Biochemist: The target is 2-amino-4-hydroxy-6-hydroxymethyldihydropteridine diphosphokinase, a folate pathway enzyme from Bacillota: MTVCAYLALGSNLGDRAQNLRRAIQRLNEQPGIRVLRVSSVYETDPFGYVEQDAFLNMAIAVETEQSPDQLLETALSVERELGRVRTVRWGPRTIDIDLLLYGTSRVSQDNLMIPHPGLSERAFVLVPLRDVWEGGVLPEHNQTIDHYLSLLVEDHKGVREWGAINWEIESGPSES

The starting binder is a nanobody: EVQLVESGGGLVQAGGSLRLSCVASGIKIGLYPMAWYRQPPGNERDWVATIKGRDIEYADSVKGRFTVSRDNAKNTLYLQMNSLEPEDTATYYCWDNWRQIWGQGTLVTVSS

The two are predicted to dock like this:
């Protein structure tokens, strides 16, 4: 049985757009996963004491036959695979992939919670999710994405549209 | 509202040990990737270690000497640093990957 799941993708190291593109491609190549929709790419600055390069963030919707646990493990596997090209300064993680929603399911485990407990906390998660979300109220929340964004006005202002990613590699030059 | 506060830095002689703490407030840290970075004086920030779920990864320069742990009940991330070398001198920062937030840093100075 297939389920529509939603993943957040982020990168702030190296070729950030290429890291996002490769992550989408690798997820689509996994058994029982098919990318349905991708959001625009958004840029945000890290919050805190020390300045850092900006993040590129996006969300994707996938159709999957994998269970929540299997999908989590697949996401971690793709993160590890893409992080193999690292230097002393960058660490192993060139891409972050997080599971936000899995159909209308609720999962509560030590290493996995669905809906993601931070789902409504930051605009850089909600803005891209809105691009690919086709439902009304969010599962378990009973509120829309726009409702939560209305509570995050200053955070929302920090989320800048960066552009789009052509993640598909087709043999035809006019398709993408 | 959301804060990460590092502590435990200080002056230590080569070969010594320190334990750094990063206390989180306004968030729960147990589900999400956290990391330690360090910035040596006059240099760029370098990755030290990451914990995501049960996976822990270390930079080659600290592997075997440093240990990351997390106490979810205390909402605290730890970095145990053993066999310290002068090259470990840096300001150490805690990083919350989900919320893209840095802590304020704690200075570690290792004298020869």
């Amino acid at each position: 049985m297939t389920v529509c799941a939603y993943l957040a993708l982020g990168s702030n190291l190296g070729d950030r757009a290429q890291n996002l593109r490769r992550a989408i491609q690798r997820l689509n190549e996994q058994p029982g996963i098919r990318v349905l929709r991708v959001s625009s790419v958004y840029e945000t600055d890290p919050f805190g004491y020390v300045e850092q390069d900006a993040f590129l963030n996006m969300a994707i919707a996938v159709e999957t036959e994998q269970s929540p646990d299997q999908l989590l493990e697949t996401a971690l596997s793709v993160e590890r695979e893409l992080g193999r090209v690292r230097t002393v300064r960058w660490g192993p993680r060139t891409i972050d992939i997080d599971l936000l929603l899995y159909g209308t399911s609720r999962v509560s485990q030590d290493n996995l919670m669905i809906p993601h407990p931070g789902l409504s906390e930051r605009a850089f998660v909600l803005v891209p999710l809105r691009d690919v979300w086709e439902g009304g109220v969010l599962p378990e929340h009973n509120q829309t994405i726009d409702h939560y964004l209305s509570l995050l006005v200053e955070d929302h202002k920090g989320v800048r549209e960066w552009g789009a990613i052509n993640w598909e590699i087709e043999s035809g030059p006019s398709e993408s | 509202e959301v804060q990460l506060v590092e502590s435990g830095g200080g002056l230590v002689q080569a070969g010594g040990s320190l334990r750094l703490s990063c206390v989180a407030s306004g968030i729960k840290i147990g589900l999400y990737p956290m990391a330690w970075y360090r910035q040596p004086p006059g240099n760029e920030r370098d990755w030290v270690a990451t914990i995501k779920g049960r996976d822990i990864e270390y930079a080659d320069s600290v592997k075997g000497r440093f240990t990351v742990s997390r106490d979810n009940a205390k909402n605290t991330l730890y970095l145990q640093m053993n066999s310290l070398e002068p090259e470990d001198t840096a300001t150490y920062y805690c990083w919350d990957n989900w919320r893209q937030i840095w802590g304020q840093g704690t200075l570690v100075t290792v004298s020869s």

Where does it sit?

Structural biologist: Its CDR1 lies against target residues N111 to P117, and CDR2 meets the helix carrying L76, E79 and R80. CDR3 reaches the target's F55, D96, D98 and H116 to V125, while the framework touches loops around F47 and P92. Numbering runs sequentially along each chain, with no antibody scheme. All structures and binding outcomes here are computed, and none has experimental support.

Biochemist: The nanobody's L31, in CDR1, rests on the target's N111, M113 and P117, and its N97, in CDR3, hydrogen-bonds to target D96. How should L31R+N97G rank against the start?

Structural biologist: Far below it in predicted binding. The model cannot place this variant reliably, so there are no new contacts to read. A charge on a largely nonpolar patch or a floppier CDR3 could be responsible. The start remains the current lead.

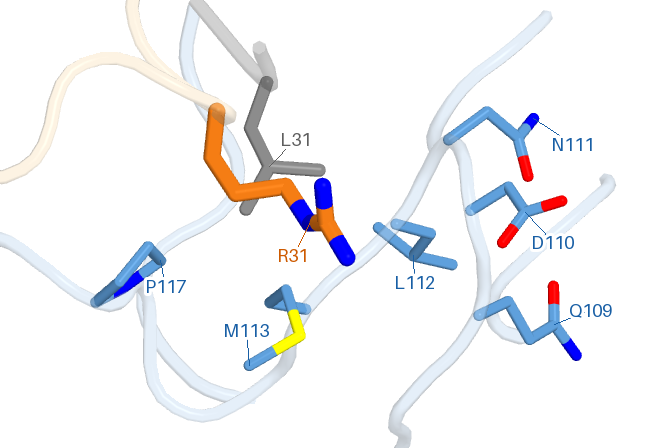
L31R near target N111, M113 and P117, with the old side chain gray, the new one orange and target residues blue. In every panel, a dashed line is a polar contact in that particular model; some don't hold up in repeat predictions, and the text doesn't count them.

Biochemist: Would Y32I+E57Q disrupt binding? Y32 in CDR1 lies on target H116 and P117, and E57 in CDR2 on target P92.

Structural biologist: No, predicted binding looks undisturbed. Isoleucine only grazes target H116, and glutamine keeps the contact with P92. Neither the ring nor the charge seems essential at this stage, and the current lead stands.

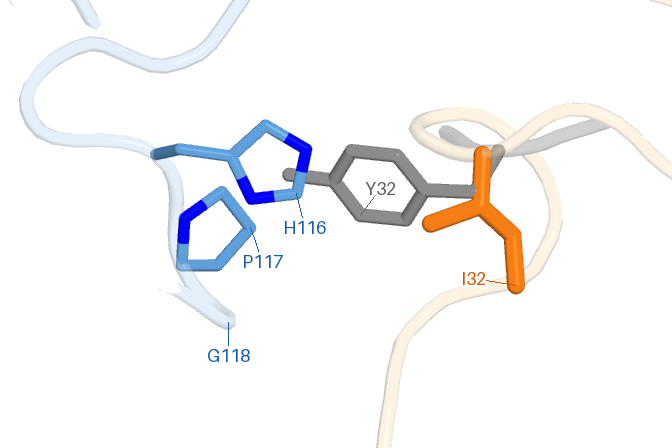
Y32I beside target H116, P117 and G118.

Biochemist: G53 in CDR2 has no stable partner, while R99 in CDR3 forms a salt bridge with target E121 and a backbone hydrogen bond to R122. If I introduce G53A+R99H, does binding go down?

Structural biologist: No, it is predicted to go up, making this the current lead. The new methyl group meets target L72, and histidine hydrogen-bonds to E121. The nanobody's R54 also gains salt bridges to target D69 and E73. CDR2 may sit better against the helix, though either swap could be responsible.

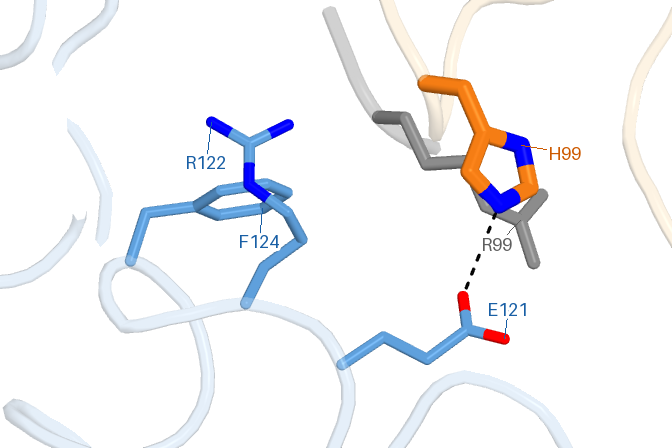
R99H near target E121, R122 and F124.

Biochemist: Y32 now also hydrogen-bonds to the backbone of target G118, and W98 in CDR3 nestles among target D98, H116, G118 and V125. Is binding impaired by Y32M+W98Q?

Structural biologist: Yes, severely in the prediction, so both are dropped. Methionine retains target H116 and P117 but loses the hydrogen bond, and glutamine no longer reaches D98 or V125. Given the tolerance of Y32I earlier, I suspect mainly the loss of tryptophan's broad ring.

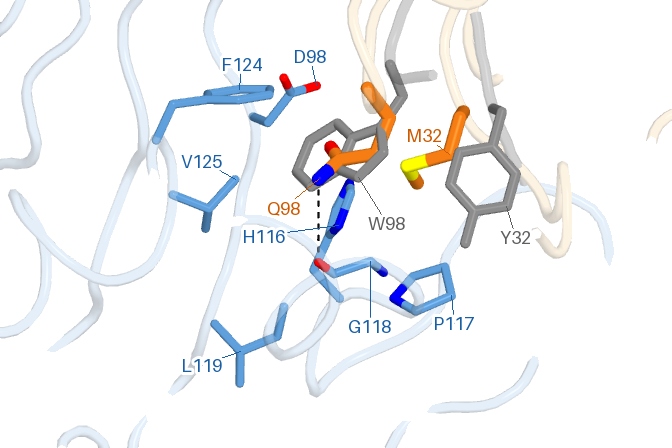
W98Q and Y32M near target D98, H116, P117, G118 and V125.

Biochemist: E57 currently leans on target R80, and Q100 in CDR3 on target P46, F47 and F55. Where should E57K+Q100A rank?

Structural biologist: Above the current lead in predicted binding, and it takes over. Lysine lies on target P92, alanine keeps only F47, and the nanobody's W98 regains a hydrogen bond to the target's G118 backbone. Perhaps a smaller neighbor lets the tryptophan settle, but the swaps are not separated.

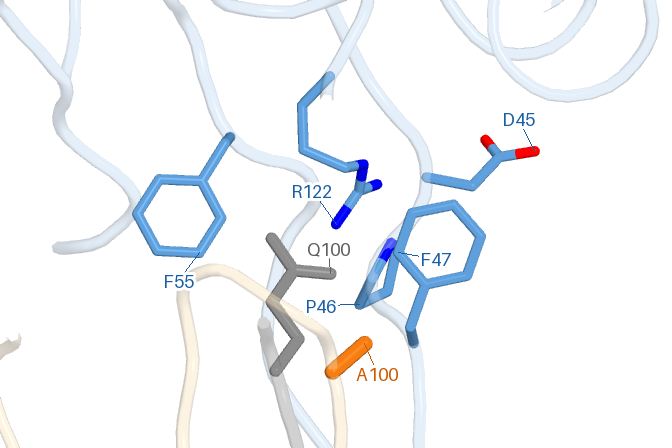
Q100A near target P46, F47 and F55.

Biochemist: With K57 on target P92 and A100 on target F47, would K57R+A100N disrupt binding?

Structural biologist: No, the prediction is essentially unchanged. Both contacts survive. Asparagine adds a hydrogen bond to the target's F47 backbone, while arginine comes near the like charge of target R86. These effects may cancel or simply be small. We keep the current lead.

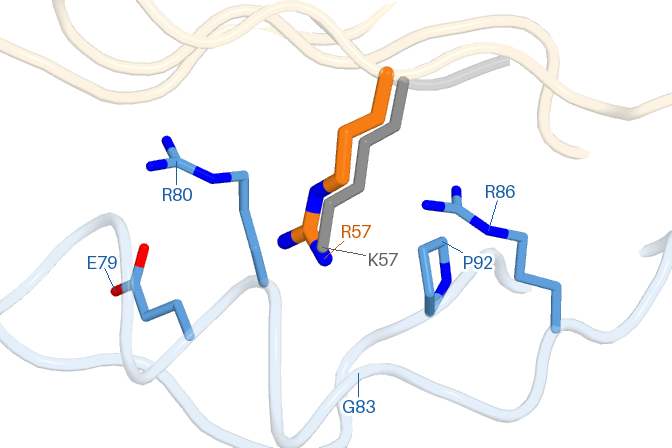
K57R near target R80, R86 and P92.

Biochemist: G30 in CDR1 brushes target D110 and N111, and Y32 covers H116 to G118. K52 in CDR2 touches target L76, forms salt bridges with E79 and D98, and hydrogen-bonds to the I97 backbone. Does binding go down with G30S+Y32R+K52L?

Structural biologist: Yes, predicted binding drops, and the variant is set aside. The nanobody adopts a different pose, with leucine on target E161 and G163 and no lasting contact from serine or arginine. Leucine cannot replace a lysine held between two acids, which plausibly frees the pose, although Y32R could contribute.

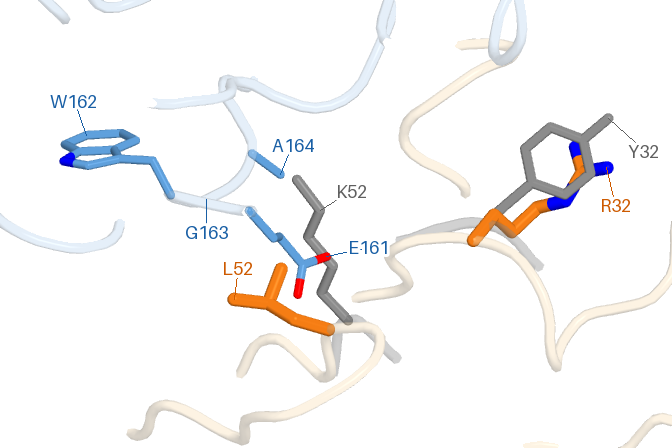
K52L and Y32R, with the old binder laid onto the new pose, near target E161 to A164.

Biochemist: R54 in CDR2 pairs with target D69 and E73, and N97 now hydrogen-bonds to target R93. Is binding impaired by R54I+N97G?

Structural biologist: Yes, the model has it impaired, so the current lead stays. Isoleucine just skims target N111, and glycine R122. Losing the charge opposite the helix's acids is a likely cost, but N97G has now appeared in two poorer variants and may share the blame.

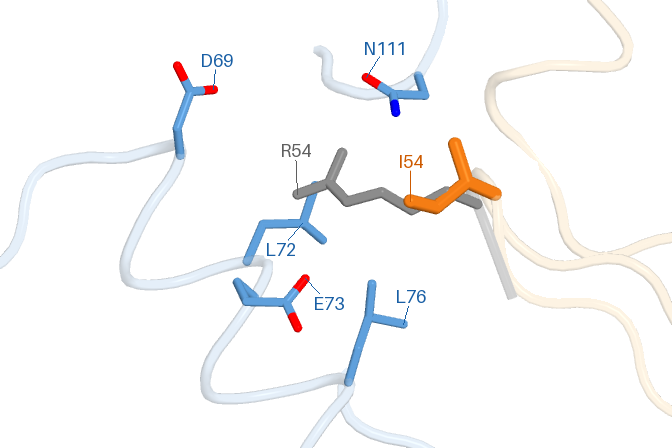
R54I near target D69, E73 and N111.

Biochemist: L31 lies across target N111, L112, M113 and P117, and N97 is still against target R93. How should L31Y+N97K rank?

Structural biologist: Higher in predicted binding, so it becomes the current lead. Tyrosine keeps those contacts, extends to target Q109 and D110, and hydrogen-bonds to the Q109 backbone. Lysine rests on target F55 and forms a salt bridge with D96. Wider coverage and a matched charge could each help.

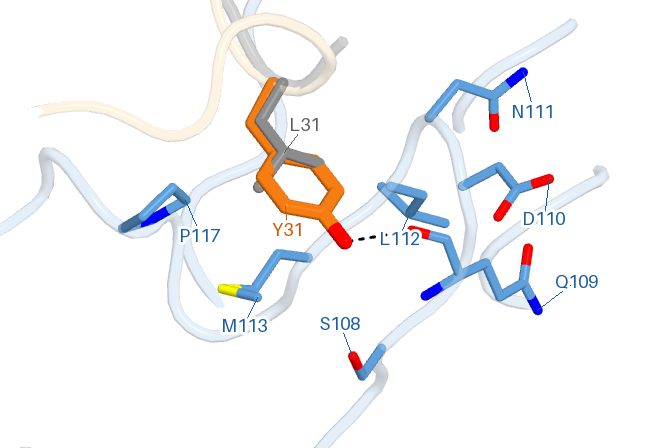
L31Y along target S108 to M113 and P117.

Biochemist: In CDR1, I29 has no regular contact and G30 hardly reaches target D110 and N111. Would I29L+G30S disrupt binding?

Structural biologist: No, binding is expected to stay about the same. Leucine finds no partner either. Serine hydrogen-bonds to the target's D110 backbone, but the nanobody's Y31 stops packing there, perhaps an even trade. Neither swap is kept.

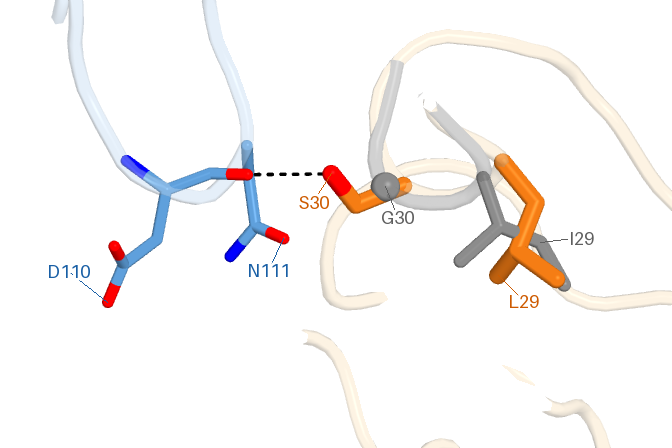
G30S and I29L near target D110 and N111.

Biochemist: G30 is as before, P33 in CDR1 has no stable contact, and K57 now only grazes target G83 and P92. If I introduce G30S+P33S+K57D, does binding go down?

Structural biologist: No, the prediction rises, and all three enter the current lead. S30 again bonds to the target's D110 backbone, S33 has no steady partner, and aspartate forms salt bridges with target R84 and R93. An acid suits those arginines, but P33S might also help by changing the loop's shape.

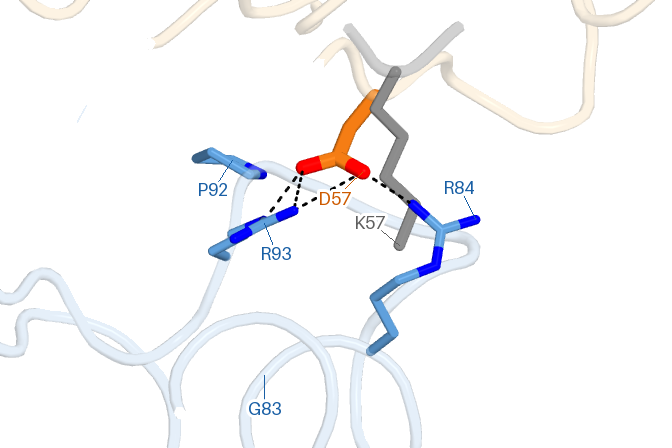
K57D near target G83, R84, P92 and R93.

Biochemist: S30T+D57M replaces both the serine bonded to target D110 and the aspartate between R84 and R93. Is binding impaired?

Structural biologist: No, it is preserved in the model, and the current lead is unchanged. Threonine keeps the bond and adds one to target N111, while methionine lies along R93. The salt bridges therefore seem dispensable, unless threonine compensates for them.

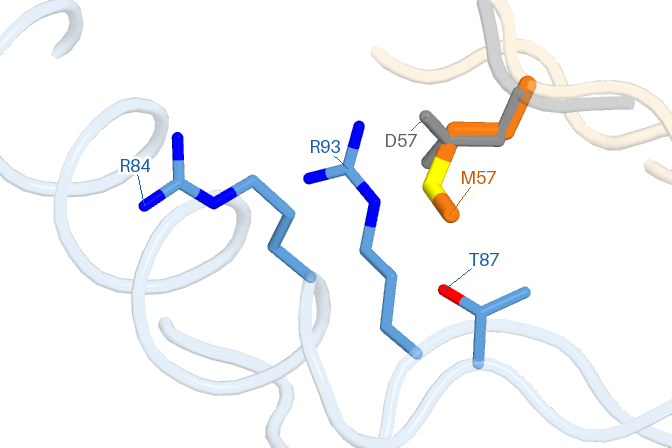
D57M near target R84, T87 and R93.

Biochemist: Y31 covers target N111 to M113 and P117 and bonds to the Q109 backbone. Y32 covers target H116 to G118 and bonds to the G118 backbone. Where should Y31F+Y32P rank?

Structural biologist: Below the current lead in predicted binding, so it goes no further. Phenylalanine keeps the packing without the hydrogen bond, proline loses hold of the target, and the nanobody's S30 loses its bond. Proline may distort CDR1, so we cannot judge the Y31 hydroxyl alone.

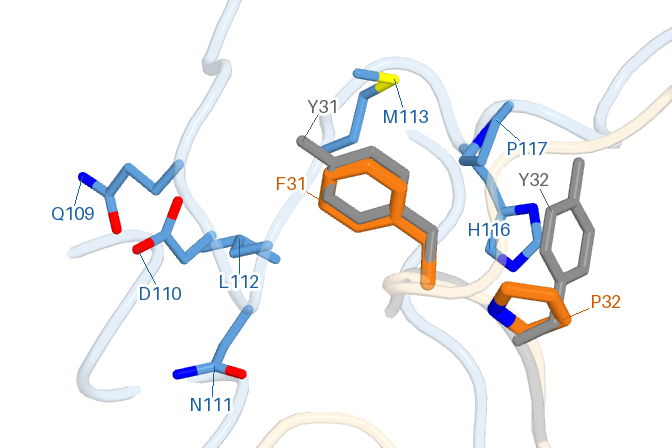
Y31F and Y32P near target Q109 to M113, H116 and P117.

Biochemist: A53 touches target L72, and A100 touches target F47. Would A53I+A100Y disrupt binding?

Structural biologist: Yes, predicted binding suffers, and both alanines stay. Isoleucine meets target L76 and N111 instead of L72, while tyrosine leaves F47 for T44, P46, F55, R122 and F124. The wider contacts don't explain the decline, though extra bulk may crowd either spot.

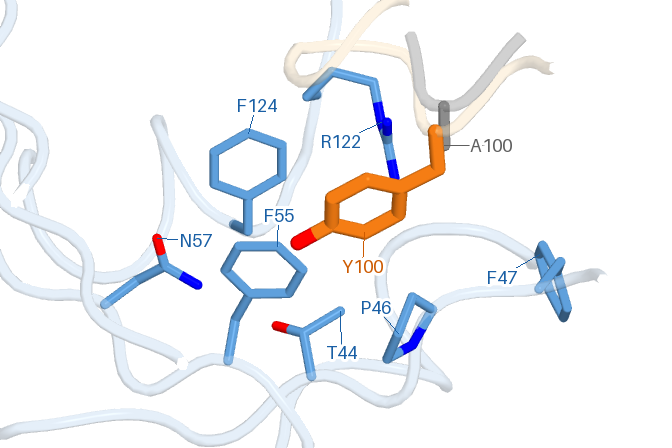
A100Y near target T44, P46, F47, F55, R122 and F124.

Biochemist: Y32 still holds target H116 to G118. W98 sits among target D98, H116, G118 and V125, with hydrogen bonds to G118 and R122. Does binding go down with Y32A+W98H?

Structural biologist: Yes, it drops steeply in the prediction, and the variant is discarded. Alanine makes no lasting contact. Histidine keeps both hydrogen bonds but loses target D98, H116 and V125, suggesting that those bonds cannot stand in for the packing of the larger rings.

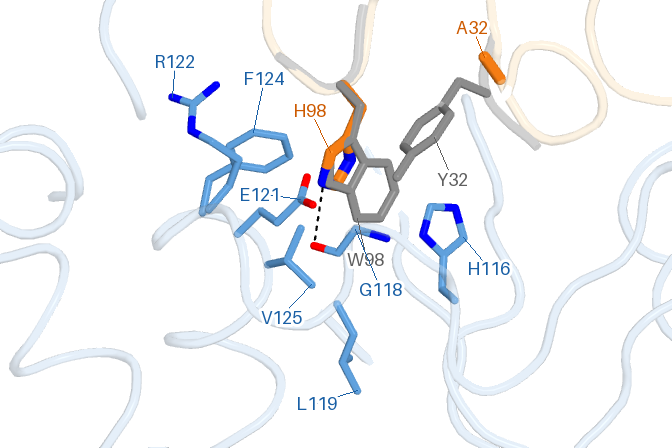
W98H and Y32A near target H116, G118, R122 and V125.

Biochemist: Which design is best overall?

Structural biologist: The one carrying G30S+L31Y+P33S+G53A+E57D+N97K+R99H+Q100A. It has a confidently modelled interface and far better predicted binding than the start: EVQLVESGGGLVQAGGSLRLSCVASGIKISYYSMAWYRQPPGNERDWVATIKARDIDYADSVKGRFTVSRDNAKNTLYLQMNSLEPEDTATYYCWDKWHAIWGQGTLVTVSS

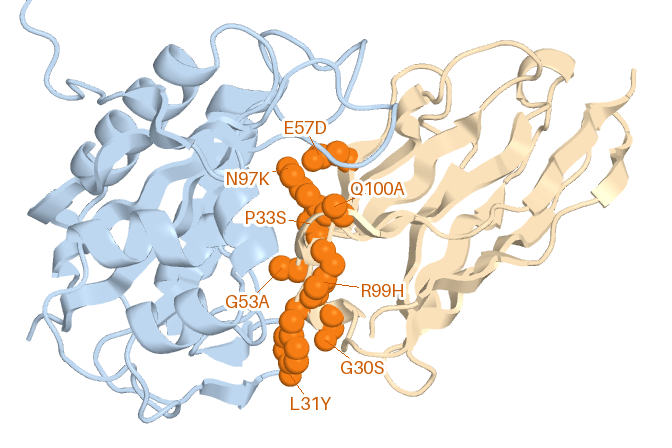
The final complex, with the target pale blue, the binder pale orange and side chains that differ from the start as orange spheres.

Biochemist: So what does this target want from a binder?

Structural biologist: The predictions favor aromatic side chains over the target's Q109 to V125 stretch: tyrosine at nanobody positions 31 and 32, and tryptophan at 98. They also favor positive charges opposite its acids, with K52 at target E79 and D98, R54 at D69 and E73, and K97 at D96.

Elsewhere on the nanobody, alanine suits 53 and 100, histidine suits 99, and serine or threonine at 30 can bond to the target's backbone. Position 57 accepts aspartate but appears tolerant.

The predictions argue against shrinking Y32 and W98 together, making 52 or 54 hydrophobic, enlarging both alanines, or using arginine at 31, proline or arginine at 32, or glycine at 97. Every variant combines swaps, so these single-position preferences remain inferences.